Shaping a minibinder against a Catalinimonas antitoxin

The binder covers a patch of helices and loops toward the C-terminal end of its target, the antitoxin of a type II RES/Xre toxin-antitoxin system from Catalinimonas. This surface mixes aromatic and aliphatic side chains with acidic groups and exposed backbone.

The target sequence, which may be one domain of the protein: MQVEISNVTTLLGFEFDKSKMLGLDPHISIAQQGLPRKAIDHLKQNTGLSYSFLADCLHINLRTLQRYTPEQLFSQTVSERALMIADVYAKGYEVFEDKAAFQKWMKTPVPALSEQEPQQLLPSTYGINLLLMELGRIEHGIFA

The starting binder, 83 residues long: MSPEERAAINYLRELRRRSSPEAFRAFLREVEERYRRGELSLSSFDFGGDEAGYFAEIALVQLVKLARRHPRSFERLIREFLR

The two are predicted to dock like this:
Amino acid sequence: MQVEISNVTTLLGFEFDKSKMLGLDPHISIAQQGLPRKAIDHLKQNTGLSYSFLADCLHINLRTLQRYTPEQLFSQTVSERALMIADVYAKGYEVFEDKAAFQKWMKTPVPALSEQEPQQLLPSTYGINLLLMELGRIEHGIFA
Amino acid sequence: MSPEERAAINYLRELRRRSSPEAFRAFLREVEERYRRGELSLSSFDFGGDEAGYFAEIALVQLVKLARRHPRSFERLIREFLR
């Protein structure tokens, strides 16, 4: 996947501190530290997803999401899911170069995805992988 | 050929295959007209909910990118497909 980490962290409302790199993929370091609740607020703002749907994608119930303070950190597993969603949107915004158009695409049935709307795949790790693959194909003009 | 031009060609060929000749030419003429007016954007089009509408949307993604980055290539490409 060829998404700059700064594009991902911008969607989550923070800038990546390069001095904290562990020599591995920054996603690993960020997820191990845990994302604060406020990062989910930024993700919602930057994707147009509802809190209810985001809770479904993160595999937590909405009440849990609502009860976190802005500074409270999510587990590594929840943080990894949020990063994967941010990866999809960062890549989509890069490929489409139009935020509104990409958000519309996420709600449009896609032939290569068995006529499913891409947004419906976000709750699944395999679904996210299919989305990233399809965005790569769109970027390069390749059909399955 | 630029990656943007290759992607645009590939999606335009697929759209042409999935559309009547009349619908395909109408799409391209509207793209050309909006480009000439400085109004070419993804948000300015309504696409059908069918497969042809989907490929028109993705073709437009590539055409908008091409028009921004390589306007001479865009103009040549539109003329070739309207020939």

The binder meets the target mainly through its first and third helices. Every structure here is predicted, and every change in binding is a computed estimate rather than a measurement. Each step makes one or more replacements in the current lead, the highest-ranking design so far, and is compared with it.

What happens with E51P, in the binder's third helix? E51 rests against target P111, close to the like charge of target E115. The ranking is essentially unchanged, and the starting design remains the current lead. Proline makes no lasting contact with the target, so the lost packing and the relief from repulsion may offset each other, or both may matter little.

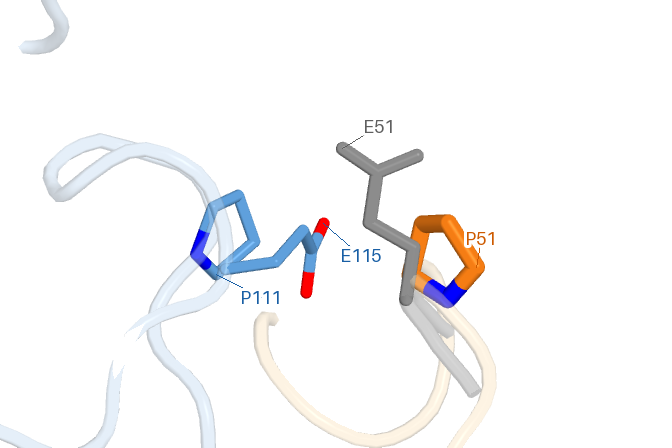
E51P near target P111 and E115, with the old side chain in gray, the new one in orange and target residues in blue. Each close-up shows one of several predicted models, with close polar atoms joined by dashes; the text follows the consensus of the predictions, so the two can differ.

How does the shorter acid of E57D fare? Binder E57, also in the third helix, only grazes target A101, K104 and W105. The variant ranks about level with the current lead and is not kept. Aspartate has no persistent partner on the target, which suggests that the glutamate's glancing contacts contribute little.

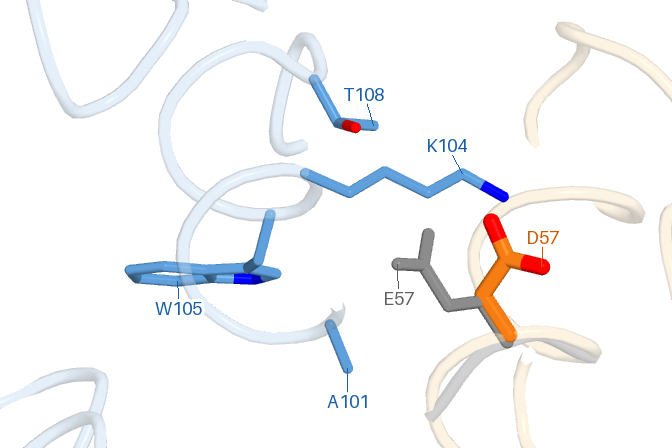
E57D with target A101, K104, W105 and T108.

What does V61P do in the middle of that helix? Binder V61 lies against the ring of target F96. The replacement is predicted to destabilize the complex greatly, and the binder can no longer be placed reliably. Proline lacks the backbone hydrogen that a helix needs for its internal bonds, so it probably distorts a stretch that carries much of the interface.

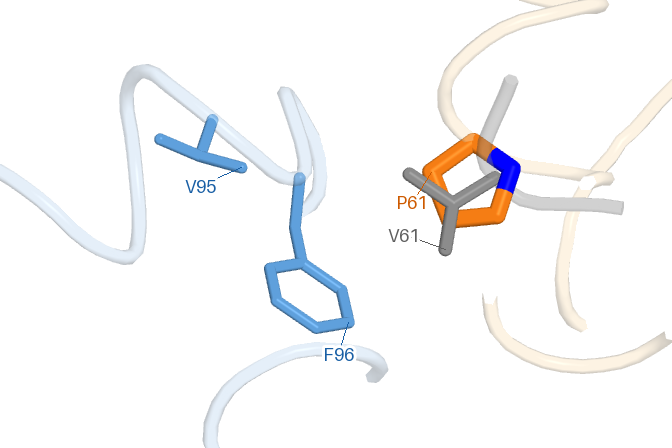
V61P beside target V95 and F96.

What comes of pairing E14M with E51D? Binder E14, in the first helix, touches target F143, while E51 meets target P111 near E115. The pair ranks lower and is set aside. Methionine still touches F143, whereas aspartate loses P111 and stays near the negative charge of E115. Giving up packing while keeping repulsion could explain the drop, but the two replacements cannot be judged separately.

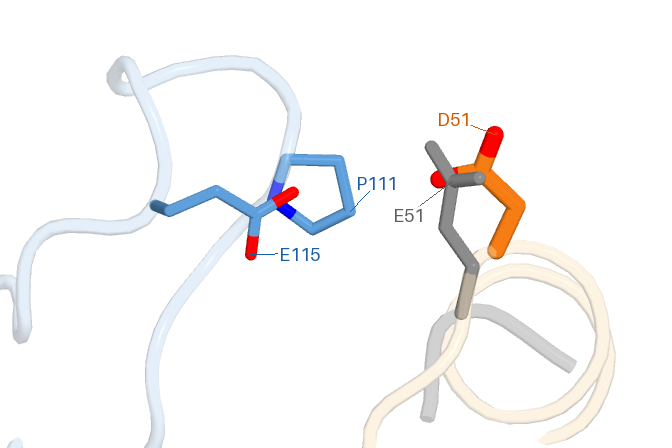
E51D with target P111 and E115.

How does the complex respond to R68W? Binder R68, in the third helix, forms a salt bridge with target E97. This step is predicted to destabilize the complex. Tryptophan finds no steady contact, so the likely cost is a charge pair lost with nothing in its place.

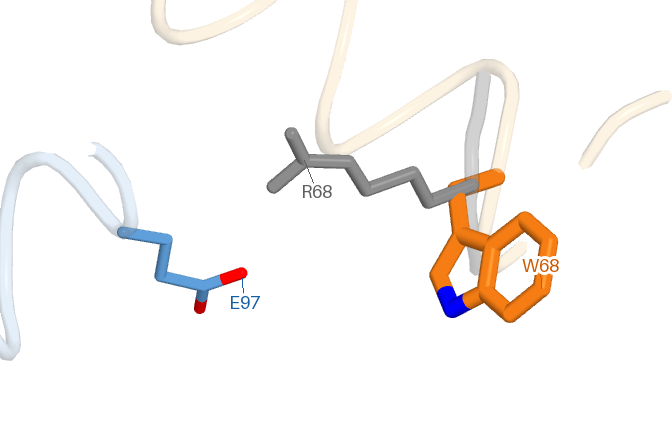
R68W near target E97.

What if A7N and R68A are made together? Binder A7, in the first helix, sits at the fringe of target E139, H140 and G141, and R68 pairs with target E97. The variant ranks far lower, with no dependable bound arrangement. Alanine cannot form the salt bridge, and asparagine may crowd the target around H140, though the share of each is unknown.

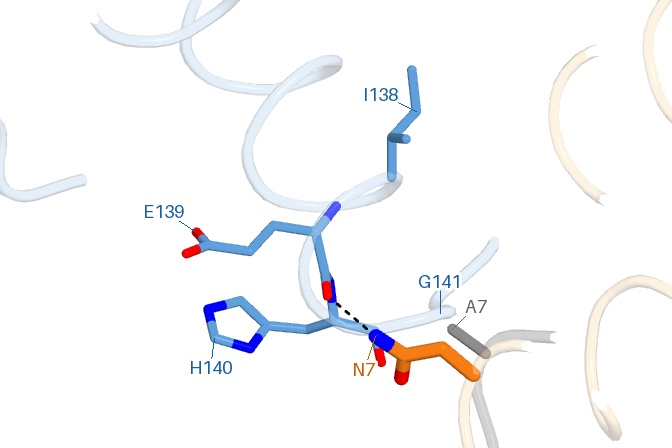
A7N beside target I138, E139, H140 and G141.

What follows when E57Q swaps an acid for an amide? Binder E57 makes only passing contact with target A101, K104 and W105. The replacement is predicted to stabilize the complex, and this design becomes the current lead. Glutamine merely brushes target W105 and T108, so the contacts do not explain the gain. One possibility is that shedding a negative charge while staying polar helps beside a patch rich in acids.

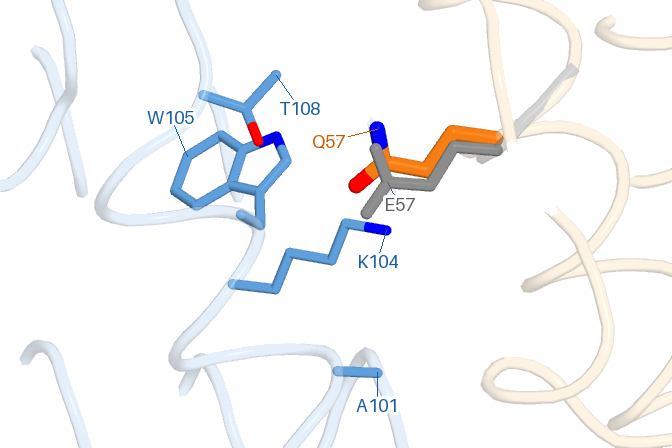
E57Q with target A101, K104, W105 and T108.

How do A7E and R69P fare as a pair? Binder A7 lightly touches target E139, H140 and G141, and R69, in the third helix, has a salt bridge to target E97. A large destabilization is predicted, and no trustworthy placement of the binder emerges. Glutamate would bring bulk and like charge toward E139, while proline removes the salt bridge and may disturb the helix. Either or both could be responsible.

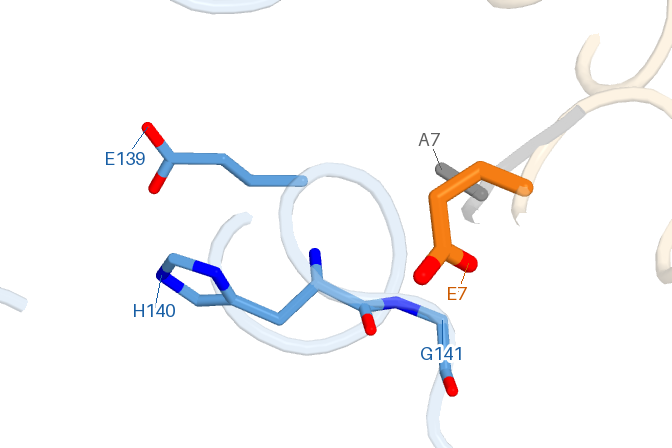
A7E near target E139, H140 and G141.

What is the effect of Y11H together with V61I? Binder Y11, in the first helix, lies across target I138, G141 and F143, and V61 meets target F96. The design ranks higher, so both replacements join Q57 in the current lead. Histidine keeps the tyrosine's packing partners and adds a hydrogen bond to the backbone of I138, while isoleucine stays on F96. Elsewhere, binder A7 settles against target H140, binder I58 reaches F143, and binder N10 moves its hydrogen bond from the backbone of G141 to that of H140. The histidine's bond and the isoleucine's extra nonpolar bulk are both plausible contributors, but neither is tested alone.

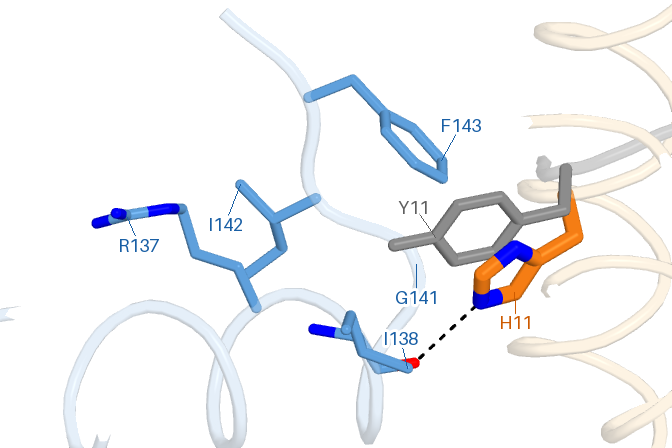
Y11H with target R137, I138, G141, I142 and F143.

What does the nonpolar side chain of Q57L bring? In the current lead, binder Q57 just skims target K104 and T108. The variant ranks lower, and glutamine stays. Leucine only grazes target W105. Binder Y54 shifts its hydrogen bond from W105 to target E134, and binder N10 returns from the backbone of target H140 to that of G141. Leucine probably finds too little burial at this edge, where a neutral amide has also outranked the acids.

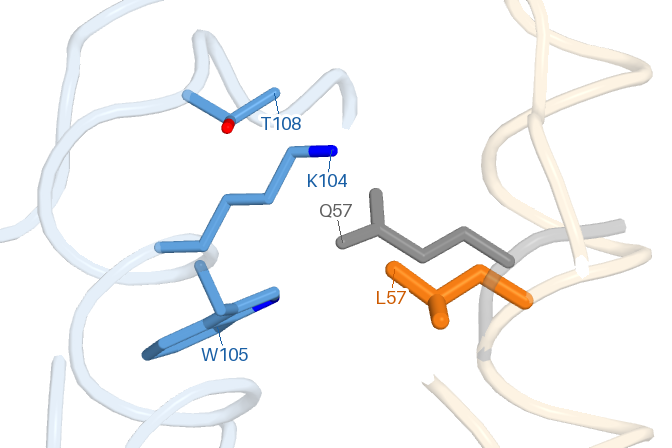
Q57L near target K104, W105 and T108.

How is the larger ring of Y54W received? Binder Y54, in the third helix, nestles against target W105, V110 and P111 and hydrogen-bonds to W105. The replacement is predicted to destabilize the complex severely. Tryptophan retains V110 and P111 but loses both the packing and the bond with W105. The site appears to suit the shape of tyrosine and the hydroxyl at its tip.

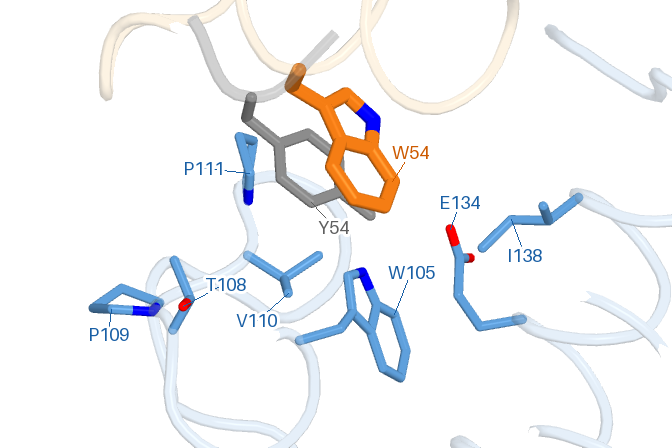
Y54W among target residues including W105, V110, P111 and E134.

What happens when E14K reverses a charge in the first helix? Binder E14 leans on target F143. This design ranks far below the current lead. Lysine still touches F143, but binder I58 loses its contact with that ring, and binder Y54 gains a hydrogen bond to target E134. These shifts hardly account for so large a drop. The added positive charge might be unwelcome among the binder's own nearby arginines.

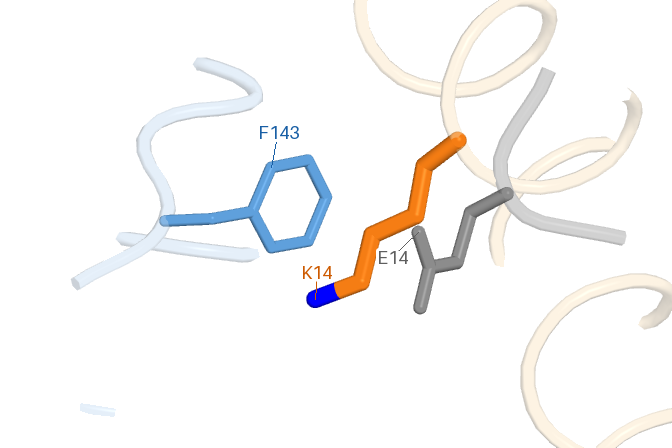
E14K beside target F143.

Where does the combination of N10T and Y54L rank? Binder N10, in the first helix, bonds to the backbone of target H140 and touches G141, while Y54 engages target W105, V110 and P111. It ranks far lower, and the bound arrangement is too uncertain to read. Leucine has neither ring nor hydroxyl, and threonine branches close to the backbone, which helices tend to disfavor. Both could hurt, and this step does not separate them.

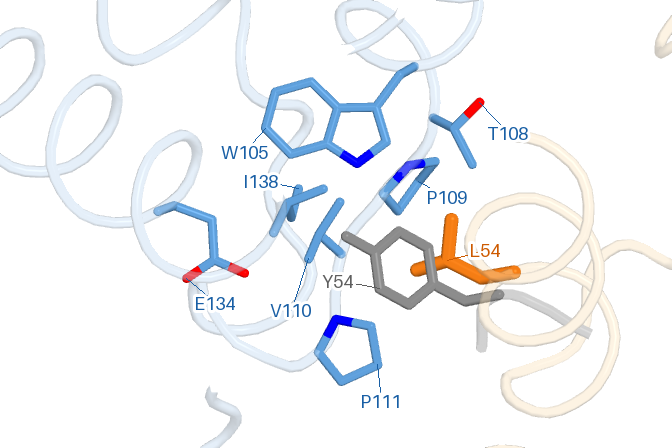
Y54L among target residues including W105, V110, P111 and E134.

What does A7Q do on its own? The methyl group of binder A7 now rests on target H140. The complex is predicted to be much less stable. Yet glutamine touches target E139 and H140 and hydrogen-bonds to the E139 backbone, and binder Y54 gains a bond to target E134, so the contacts alone do not explain the loss. Since asparagine and glutamate here also appeared in much lower-ranking pairs, this spot probably needs a small residue to let the helix sit close.

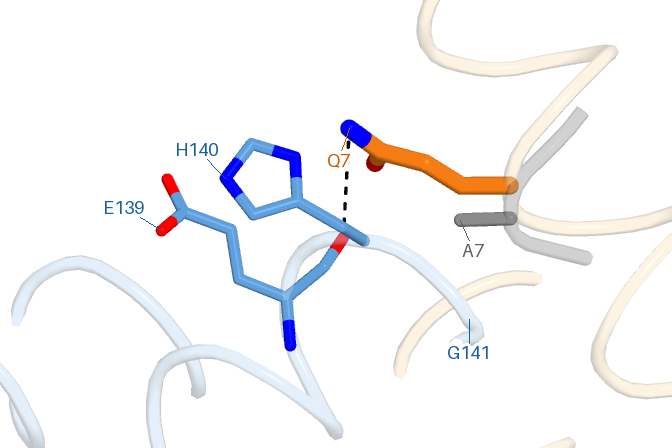
A7Q with target E139, H140 and G141.

How does the smaller polar group of N10S compare? Binder N10 lies on target G141 and bonds to the backbone of target H140. The replacement is predicted to stabilize the complex and is carried into the current lead. Serine keeps G141 and bonds instead to the backbone of target I142. Binder H11 gains a bond to the target R137 backbone, binder Y54 bonds to target E134, and binder K65 comes against target V95. In exchange, binder H11 and E14 leave target F143, and binder L42 leaves target D98. The shorter side chain may let the first helix fit the target's terminal loop more snugly.

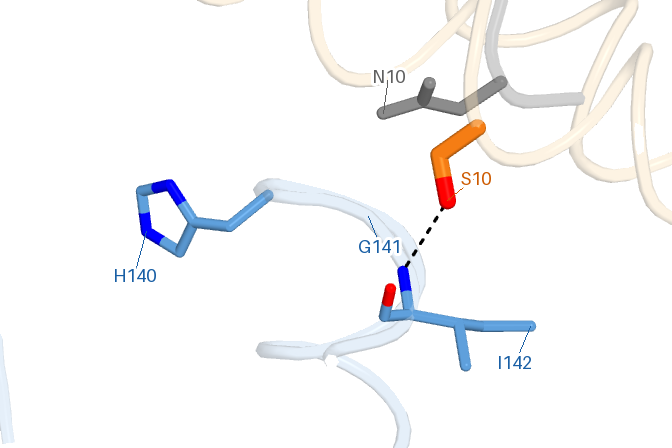
N10S beside target H140, G141 and I142.

What results from trimming a side chain with I58A? Binder I58, in the third helix, presses against target I138. The variant ranks far lower. Alanine makes no sustained contact with the target and probably leaves a gap in the hydrophobic middle of the interface.

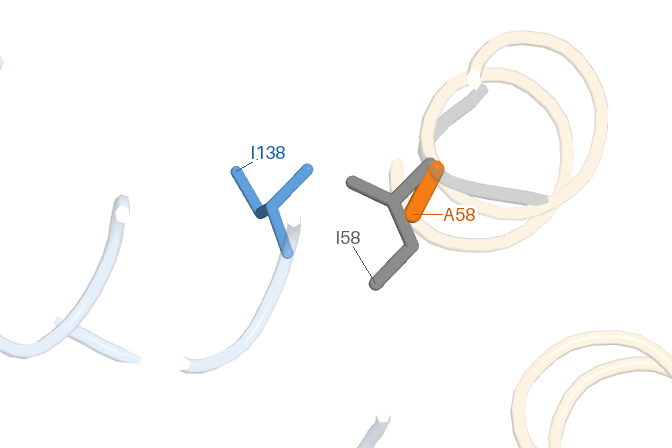
I58A near target I138.

What changes when Q62Y puts a ring one turn farther along? Binder Q62 hydrogen-bonds to the backbone of target I138. This step is predicted to destabilize the complex strongly. Tyrosine lies against target I138 and E139 and bonds to the E139 backbone instead. In the binder's first helix, A7 loses target H140, S10 moves its backbone bond from target I142 to G141, and H11 loses its bond to target R137, although H11 and E14 regain target F143. The bulky ring seems to disturb the fit of the neighbouring helix.

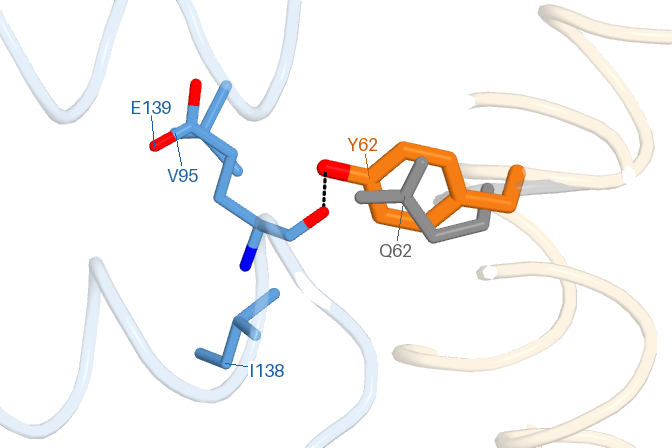
Q62Y with target V95, I138 and E139.

How does G48E, in a binder loop, affect the ranking? G48 has no regular contact with the target. The ranking stays about the same, and the current lead is retained. Glutamate finds no partner either, and binder K65 loses its packing against target V95 at no evident cost. The position probably lies outside the interface.

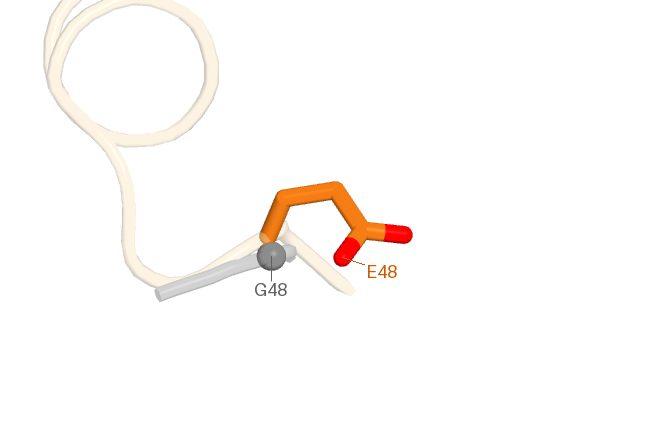
G48E, with no target residue close enough to be drawn.

What does E14V make of the first helix's contact with the target's tail? Binder E14 now rests against target I142. No appreciable change in stability is predicted, so glutamate stays. Valine only brushes I142, and binder Q62 gains a hydrogen bond to the backbone of target E139. The acid seems dispensable in this design, which suggests that the earlier trouble with lysine came from what it introduced.

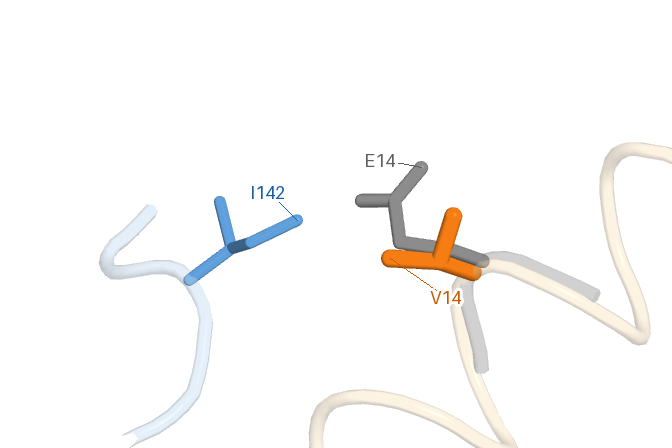
E14V beside target I142.

The best design overall carries N10S, Y11H, E57Q and V61I. It ranks far higher than the starting binder, and its interface is predicted with confidence.

Its sequence: MSPEERAAISHLRELRRRSSPEAFRAFLREVEERYRRGELSLSSFDFGGDEAGYFAQIALIQLVKLARRHPRSFERLIREFLR

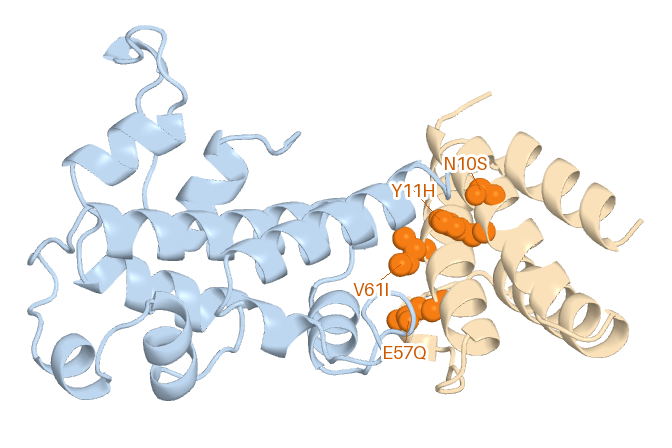
The whole final complex, with the target in pale blue, the binder in pale orange and the side chains that differ from the start as orange spheres.

The predictions favor a binder whose third helix lays nonpolar side chains on the target's hydrophobic surface. Binder I58 covers target I138, and binder I61 covers target V95 and F96, with support from binder L42 on target F96 and A101 and binder F55 on target I142. Tyrosine is preferred at binder position 54, where its ring meets target W105, V110 and P111 and its hydroxyl can bond to target E134.

Around that center, they favor compact polar groups that reach the target's backbone: binder S10 to target I142, binder H11 to target R137 and I138, and binder Q62 to target I138. The benefit of H11 is seen only together with I61. Binder position 7 does best as a small alanine against target H140, and position 57 as a neutral, polar glutamine. Basic side chains at binder positions 65, 68 and 69 surround target E97, with the arginines forming salt bridges.

The predictions disfavor larger side chains at binder position 7, a bulky ring at 62, tryptophan at 54, leucine at 57, alanine at 58, lysine at 14, proline in the middle of the third helix, and loss of the charge pairing with target E97. They tolerate some change at binder positions 14, 48 and 51. New contacts alone do not ensure a higher rank, and the favored side chains are those that appear to fit without displacing their neighbours.